# Substitutions in a minibinder against a bacterial SCP2 domain-containing protein

Target, a bacterial SCP2 domain-containing protein: MSTFPSLDYVQALRAHCNSLEPFNKATEWADVNLVLTFGEKRFWLKVYRGQIIDVMEYLPMSNAFGYRVVVSGQEDAWRDLMSGTKSWALLSTGRITIDGDLLEANRIHEALCLLVESLADVPEEK

Starting minibinder, 88 residues: MEKPENVSEEERKEGIEEVKKYLEQIREKFKRAKNPERFIKKNLMILHLYIKRLLKYMTEEEAREELREKFGDYFEKYFDNIVKSIKR

A model of the two together, with the target as the first chain:
């Protein structure tokens, strides 16, 4: 029933981000894998040449593809973002956090910001 | 936590040098920003990562001084909250 946090929601987020010209431009030369953690659920995303080209639920025992950047938060932090709380406010209080490779994160920083902020534009299906 | 354990002195120096390079690049953009407060907010995600990396190699107080030197009071109000979140 719930679409957040679910693979269906992440597919909608992927479609939204892929429709954004600024995201396409910010990832034009990207070849990077990242993880979004929504509380207990983790999702792996592959970003390649302007697009999120694959997404899957990340299961540590079965996912051997690796990732360079992870953005994490508890479900309530992400739901607040969806309801209009600004991303910088969540980051400044540590309710959303980032870790990963400095070079890769720096390269796609704008895309990461667009991805995170896009949750406010992708409604939960009910 | 004074200094991270389990890293060699060479690894520590190389890690700090790498983070400082990225901090200097963003500091140069900060110096030209018309709205310093908005600039810091817009870059909090990547600054969060830089702080996390600094804390791998140096003490909290050393990291604070690095950020204060580069961004002054504009960033200091965020530093303590970010460090608390990194402690998990």
């Amino acid at each position: 029933m719930s679409t957040f946090p679910s693979l269906d929601y992440v597919q909608a987020l992927r479609a939204h981000c892929n429709s954004l010209e600024p995201f396409n431009k910010a990832t034009e030369w990207a070849d990077v894998n990242l993880v979004l953690t929504f509380g207990e659920k983790r999702f792996w995303l592959k970003v390649y040449r302007g697009q999120i080209i694959d997404v899957m639920e990340y299961l540590p025992m079965s996912n051997a593809f690796g990732y360079r950047v992870v953005v994490s938060g508890q479900e309530d932090a992400w739901r607040d973002l969806m309801s209009g709380t600004k991303s910088w406010a969540l980051l400044s209080t540590g309710r959303i956090t980032i870790d990963g490779d400095l070079l890769e994160a720096n390269r796609i920083h704008e895309a990461l910001c667009l991805l995170v902020e896009s949750l406010a534009d992708v409604p939960e299906e009910k | 936590m004074e200094k991270p354990e389990n890293v060699s002195e060479e690894e520590r120096k190389e890690g700090i040098e790498e983070v400082k390079k990225y901090l200097e690049q963003i500091r140069e953009k900060f110096k030209r920003a018309k709205n310093p407060e908005r600039f810091i907010k817009k870059n909090l995600m990547i600054l969060h990562l830089y702080i996390k990396r600094l804390l791998k190699y140096m003490t909290e107080e050393e990291a604070r001084e690095e950020l204060r030197e580069k961004f002054g009071d504009y960033f200091e109000k965020y530093f303590d909250n970010i460090v608390k979140s990194i402690k998990r």

The site on the target comprised a helical stretch from Trp88 to Thr93, a strand from Thr97 to Asp99, and a helical surface from Leu102 to Val116. The binder laid its helix 2 across this site, flanked by helices 1 and 4. Every structure and binding outcome described here was computed rather than measured.

## Around target Asp99 and Leu102

The first variant, R53L, was a far poorer predicted binder than the starting design, which served as the current lead. Binder Arg53, in helix 2, had formed a salt bridge with target Asp99, hydrogen-bonded to the Gly100 backbone and rested against Leu102. The variant could not be placed reliably on the target. Leucine offers neither charge nor a side-chain hydrogen-bond donor, which probably explains the loss.

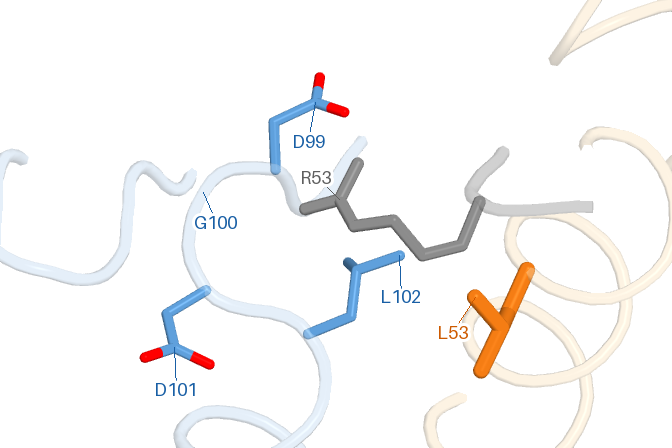
R53L near target Asp99, Gly100 and Leu102, with the old side chain gray, the new one orange and target residues blue. Here and below, any dashes link polar atoms that lie close in one sampled model; the text counts only contacts that most of the models share.

Computed binding fell sharply with Y22K/Y50I. Binder Tyr22, in helix 1, had lain against target Leu102 and Asn106, while Tyr50, in helix 2, had touched Leu102 and hydrogen-bonded to Asn106. No dependable binding mode emerged. Both rings had left Leu102 at once, so their roles could not be separated.

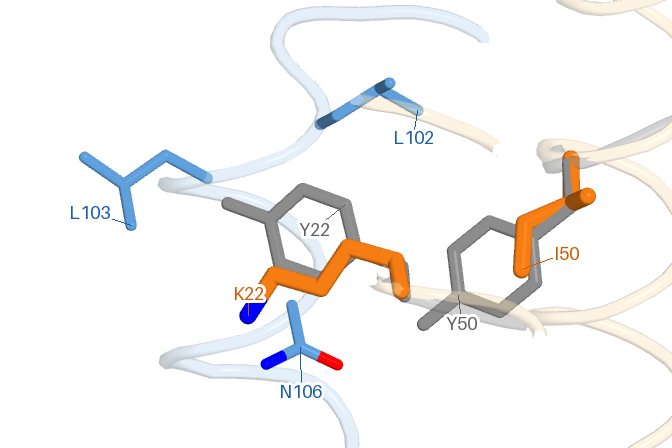
Y22K/Y50I laid onto the earlier design's pose, beside target Leu102, Leu103 and Asn106.

Y50V alone was also predicted to impair binding severely, and left the binder's placement uncertain. Valine, like isoleucine, is shorter than tyrosine and lacks its hydroxyl. This suggested that position 50 needed to cover target Leu102, reach Asn106, or both.

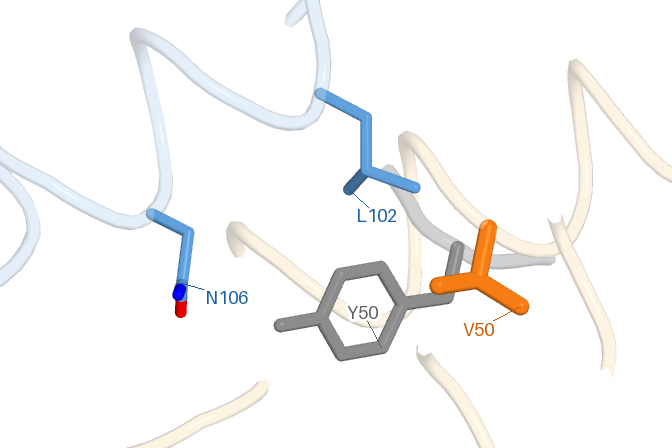
Y50V beside target Leu102 and Asn106.

## Helix 2 between target Trp88 and His109

M45N/Y78R gave much lower predicted affinity. Binder Met45 had nestled among target Leu91, Ile98, Leu112, Cys113 and Val116, and Tyr78, in helix 4, had leaned on Ser92. The variant had no well-defined complex. A short, polar asparagine seemed ill suited to that hydrophobic pocket, although Arg78 may have contributed.

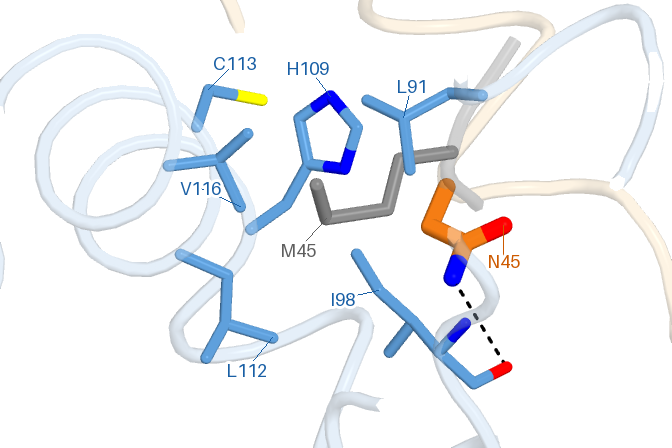
M45N among target Leu91, Ile98, Leu112, Cys113 and Val116.

L44Q was predicted to be strongly deleterious. Binder Leu44 had sat against target Trp88 and Ser92, and with glutamine there the docking became unreliable. An amide is costly to bury without hydrogen-bond partners, so the surface by the tryptophan probably suited leucine better.

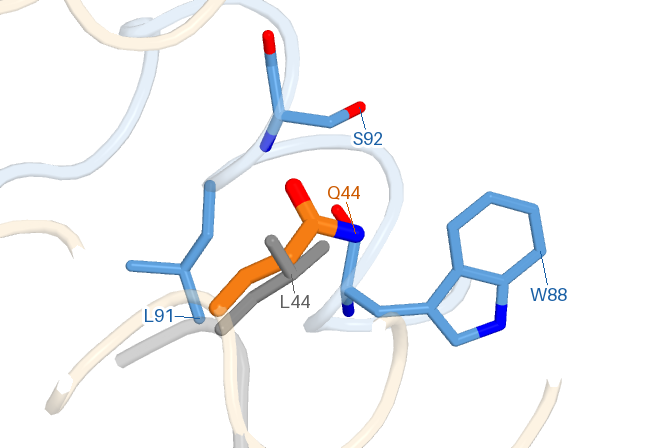
L44Q laid onto the earlier design's pose, near target Trp88, Leu91 and Ser92.

With K42F, computed binding went down steeply. Binder Lys42 had only grazed target His109 and Cys113, whereas Phe42 lay against His109 and made a backbone hydrogen bond with it. These added contacts did not explain the result, though losing a positive charge near target Glu110 may have mattered.

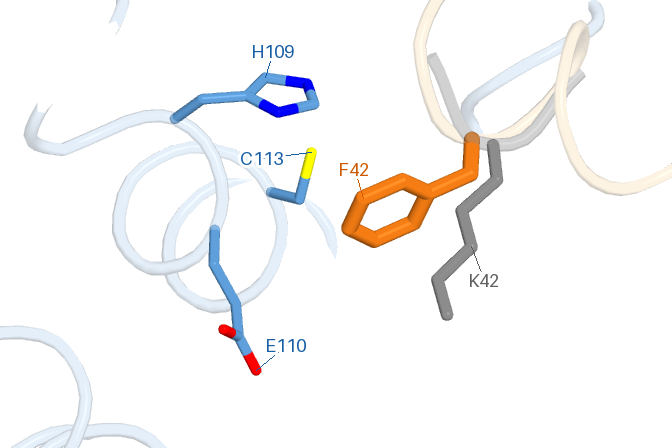
K42F near target His109, Glu110 and Cys113.

## The Leu102 patch and the rim of the site

E18F made a much poorer predicted binder. In helix 1, both the old glutamate and the new phenylalanine touched target Leu102, but binder Tyr22 lost its own contact with that leucine. The bulky ring may have displaced its neighbor.

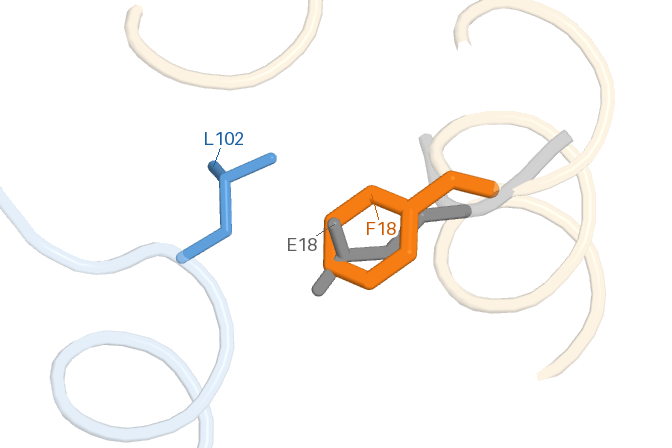
E18F beside target Leu102.

Predicted affinity was far lower for L49M. Binder Leu49, in the middle of helix 2, had fitted against target Ile98, Asp99 and Leu102, and the variant found no convincing orientation. Methionine is also hydrophobic, though longer and more flexible, and the contacts offered no clear reason for so large an effect in this background.

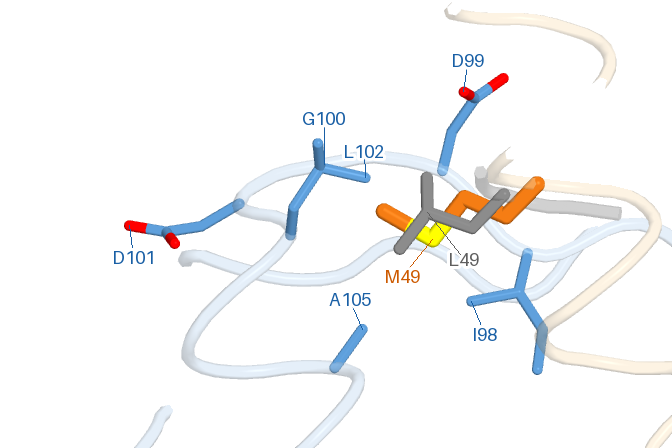
L49M near target Ile98, Asp99, Leu102 and Ala105.

N81D was predicted to impair binding greatly. Binder Asn81, in helix 4, had merely brushed target Ser92 and Thr93, yet the variant's position on the target was unresolved. Aspartate keeps the size but adds a negative charge; so faint a contact left the cause unclear.

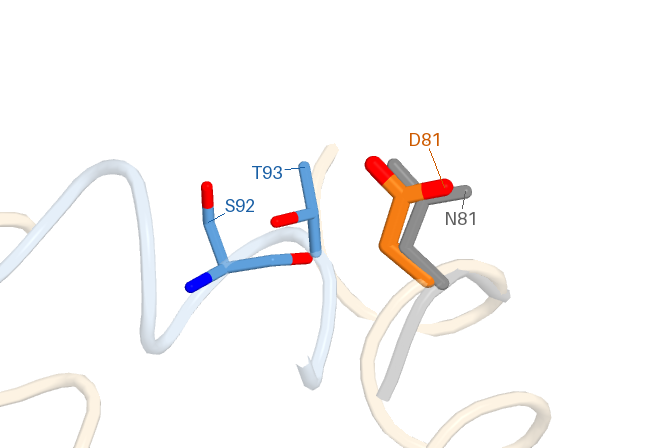
N81D laid onto the earlier design's pose, near target Ser92 and Thr93.

For N43A/L49I, computed binding dropped a long way, and no trustworthy complex formed. Binder Asn43 had been in marginal contact with target His109, and Leu49 had occupied the Ile98, Asp99 and Leu102 patch. Isoleucine branches close to the backbone and may have fitted awkwardly, but neither substitution was tested alone.

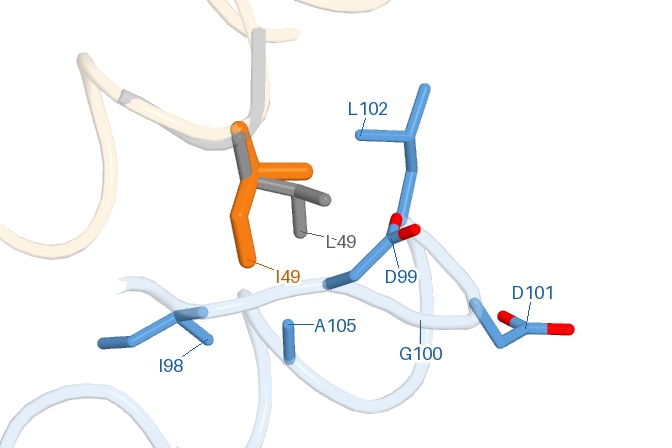
L49I near target Ile98, Asp99, Leu102 and Ala105.

K41Q/K52A was a far poorer predicted binder, again with uncertain placement. Binder Lys41 had lain along target Trp88, and Lys52 had formed a salt bridge with Asp99. Alanine cannot make that bridge, and glutamine is shorter than lysine and uncharged. Either change could have been responsible.

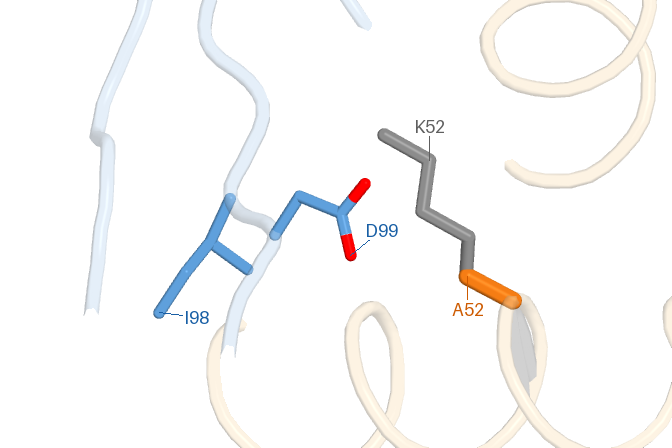
K52A laid onto the earlier design's pose, near target Ile98 and Asp99.

## The binder's framework and the flanks of the interface

I26S/P36K was predicted to improve binding greatly and became the current lead. Neither position 26, in helix 1, nor position 36, in helix 2, touched the target consistently before or after. Elsewhere, binder His48 gained a hydrogen bond to the backbone of target Leu91, and Ile82 came to rest on that leucine. Binder Tyr78 left target Ser92, and binder Ser85 left Gly94.

The effect was therefore presumably indirect. Shrinking an isoleucine and replacing a rigid proline could have changed how the helices settled together, but the two substitutions were never separated.

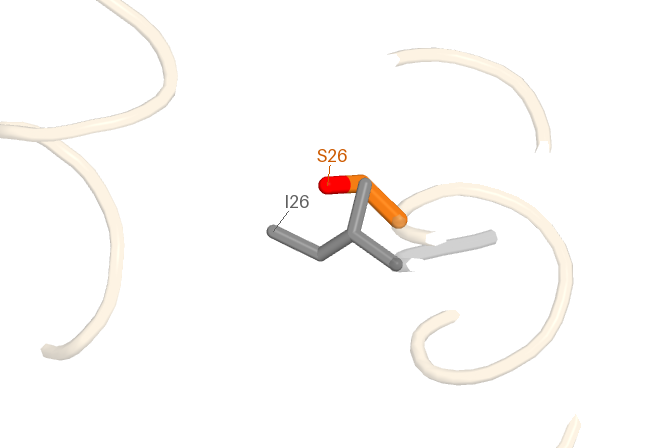
I26S, with no target residue close enough to be drawn.

Added to this lead, K41F lowered predicted affinity. Phenylalanine contacted target Trp88, as lysine had. Binder Tyr78 shifted from Trp88 to Ser92, and His48 lost both its Leu91 hydrogen bond and its Ile98 contact. The ring may have disturbed the nearby fit, and it gave up lysine's possible cation–π attraction to tryptophan.

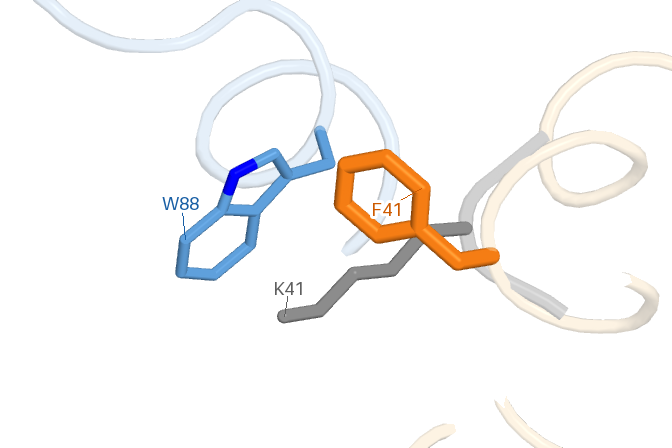
K41F beside target Trp88.

N81H was predicted to be highly deleterious. Histidine skimmed target Ser92 and Thr93 just as asparagine had. Binder Tyr78 regained Ser92 and Arg88 hydrogen-bonded to the Gly94 backbone, but Leu44, His48 and Ile82 all lost their interactions with target Leu91. The larger side chain may have nudged this flank out of position.

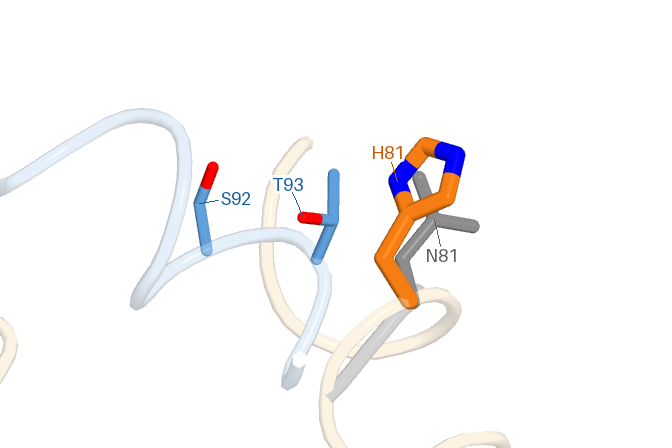
N81H near target Ser92 and Thr93.

Computed binding went far down with E18V/Y22W. Binder Glu18 had touched target Leu102, and Tyr22 both Leu102 and Asn106; the variant could not be docked with any certainty. Tryptophan may have been too bulky, or valine too short and unfavorable in a helix.

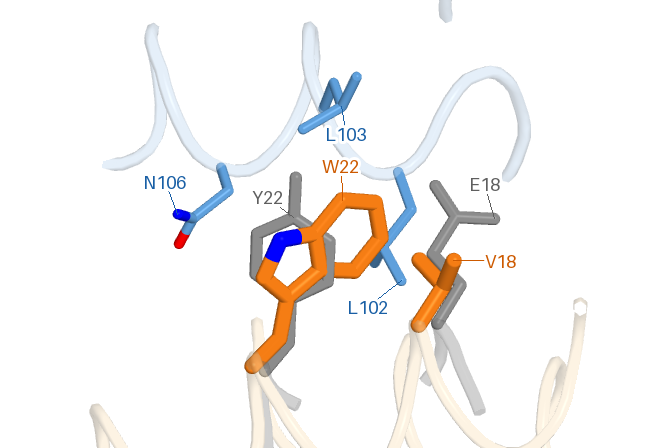
E18V/Y22W near target Leu102, Leu103 and Asn106.

## Helix 2 along the target's strand and adjoining helices

H48R was a better predicted binder and became the current lead, retaining I26S/P36K. Binder His48 had hydrogen-bonded to the backbone of target Leu91 and touched Thr97 and Ile98, whereas Arg48 kept only Thr97. Binder Tyr78 returned to target Ser92, and Ile82 left Leu91. A flexible, charged side chain may have suited this edge, but the contacts did not account for the gain. The histidine's hydrogen bond was evidently dispensable, so its loss was a doubtful explanation for K41F or N81H.

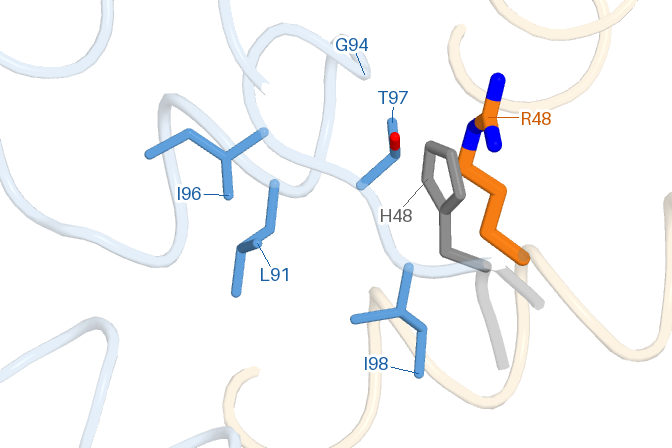
H48R near target Leu91, Gly94, Thr97 and Ile98.

K42W/Y78R was predicted to impair binding. In the current lead, binder Lys42 formed a salt bridge with target Glu110. Trp42 hydrogen-bonded to Glu110 instead and spread over it and Cys113, Leu114 and Glu117. Binder Arg78 made no lasting target contact, and Ser92 lost both Tyr78 and Ile82 as partners. As with K42F, an aromatic ring added contacts without predicted benefit, although here Y78R could also have been the cause.

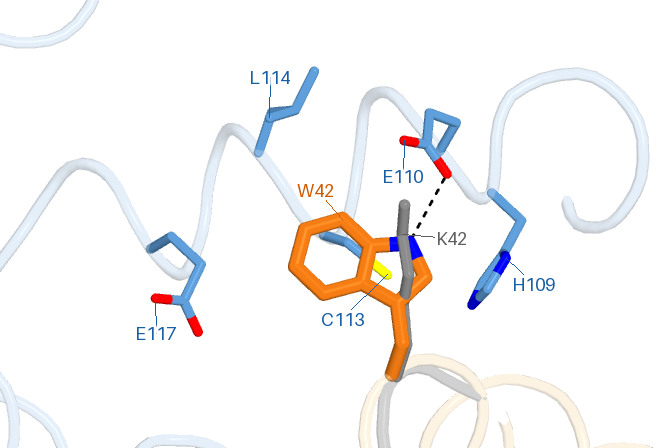
K42W near target Glu110, Cys113, Leu114 and Glu117.

Y22F/L49M was predicted to be about neutral, and the current lead stayed. Binder Phe22 kept the tyrosine's contacts with target Leu102, Leu103 and Asn106, suggesting that the hydroxyl was unnecessary. Met49 kept the leucine's partners and extended to target Gly100, Asp101 and Ala105, while binder Met45 lost Val116. L49M alone had fared far worse in the starting design, so its effect apparently depended on Phe22, the substitutions carried forward, or both.

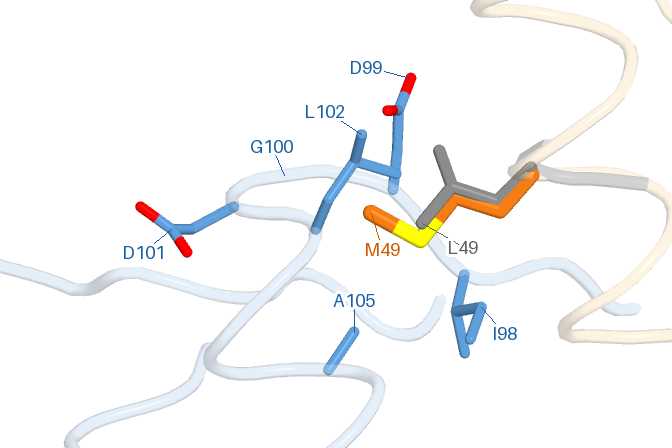
L49M near target Ile98, Asp99, Gly100, Asp101, Leu102 and Ala105.

## The interface as a whole

The best design was I26S/P36K/H48R, a far better predicted binder than the start, with a confidently modelled interface.

Final sequence: MEKPENVSEEERKEGIEEVKKYLEQSREKFKRAKNKERFIKKNLMILRLYIKRLLKYMTEEEAREELREKFGDYFEKYFDNIVKSIKR

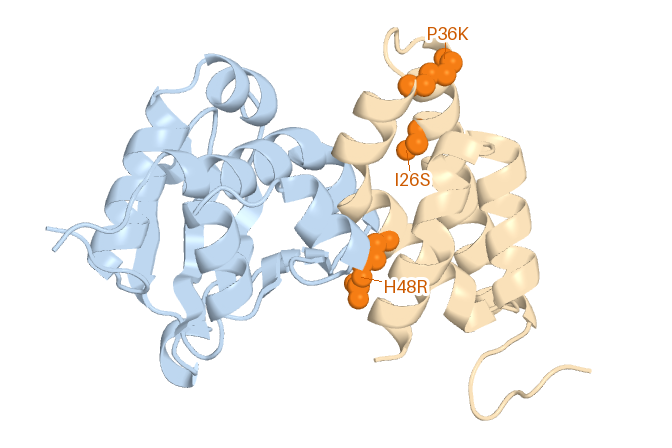
The final complex, with the target pale blue, the binder pale orange and the side chains that differ from the start as orange spheres.

The predictions favored a hydrophobic center on binder helix 2: Leu44 against target Trp88 and Leu91, Met45 in the pocket bounded by Leu91, Ile98, Leu112 and Val116, and Leu49 beside Ile98 and Leu102. Ile46, never varied, lay against target Ala105 and His109. Around target Leu102 and Asn106, they favored tyrosine at binder position 50 and tyrosine, or possibly phenylalanine, at 22.

At the rim, the predictions favored long, positively charged side chains: Arg53 and probably Lys52 at target Asp99, Lys42 near Glu110, Lys41 on Trp88, and Arg48 by Thr97. They also favored Ser26 and Lys36 as a pair, away from the interface.

They argued against polar residues in the hydrophobic center, small aliphatic residues at 50, new aromatic rings at 18, 41 or 42, and aspartate or histidine in place of Asn81. Extra contacts alone were a poor guide to predicted affinity.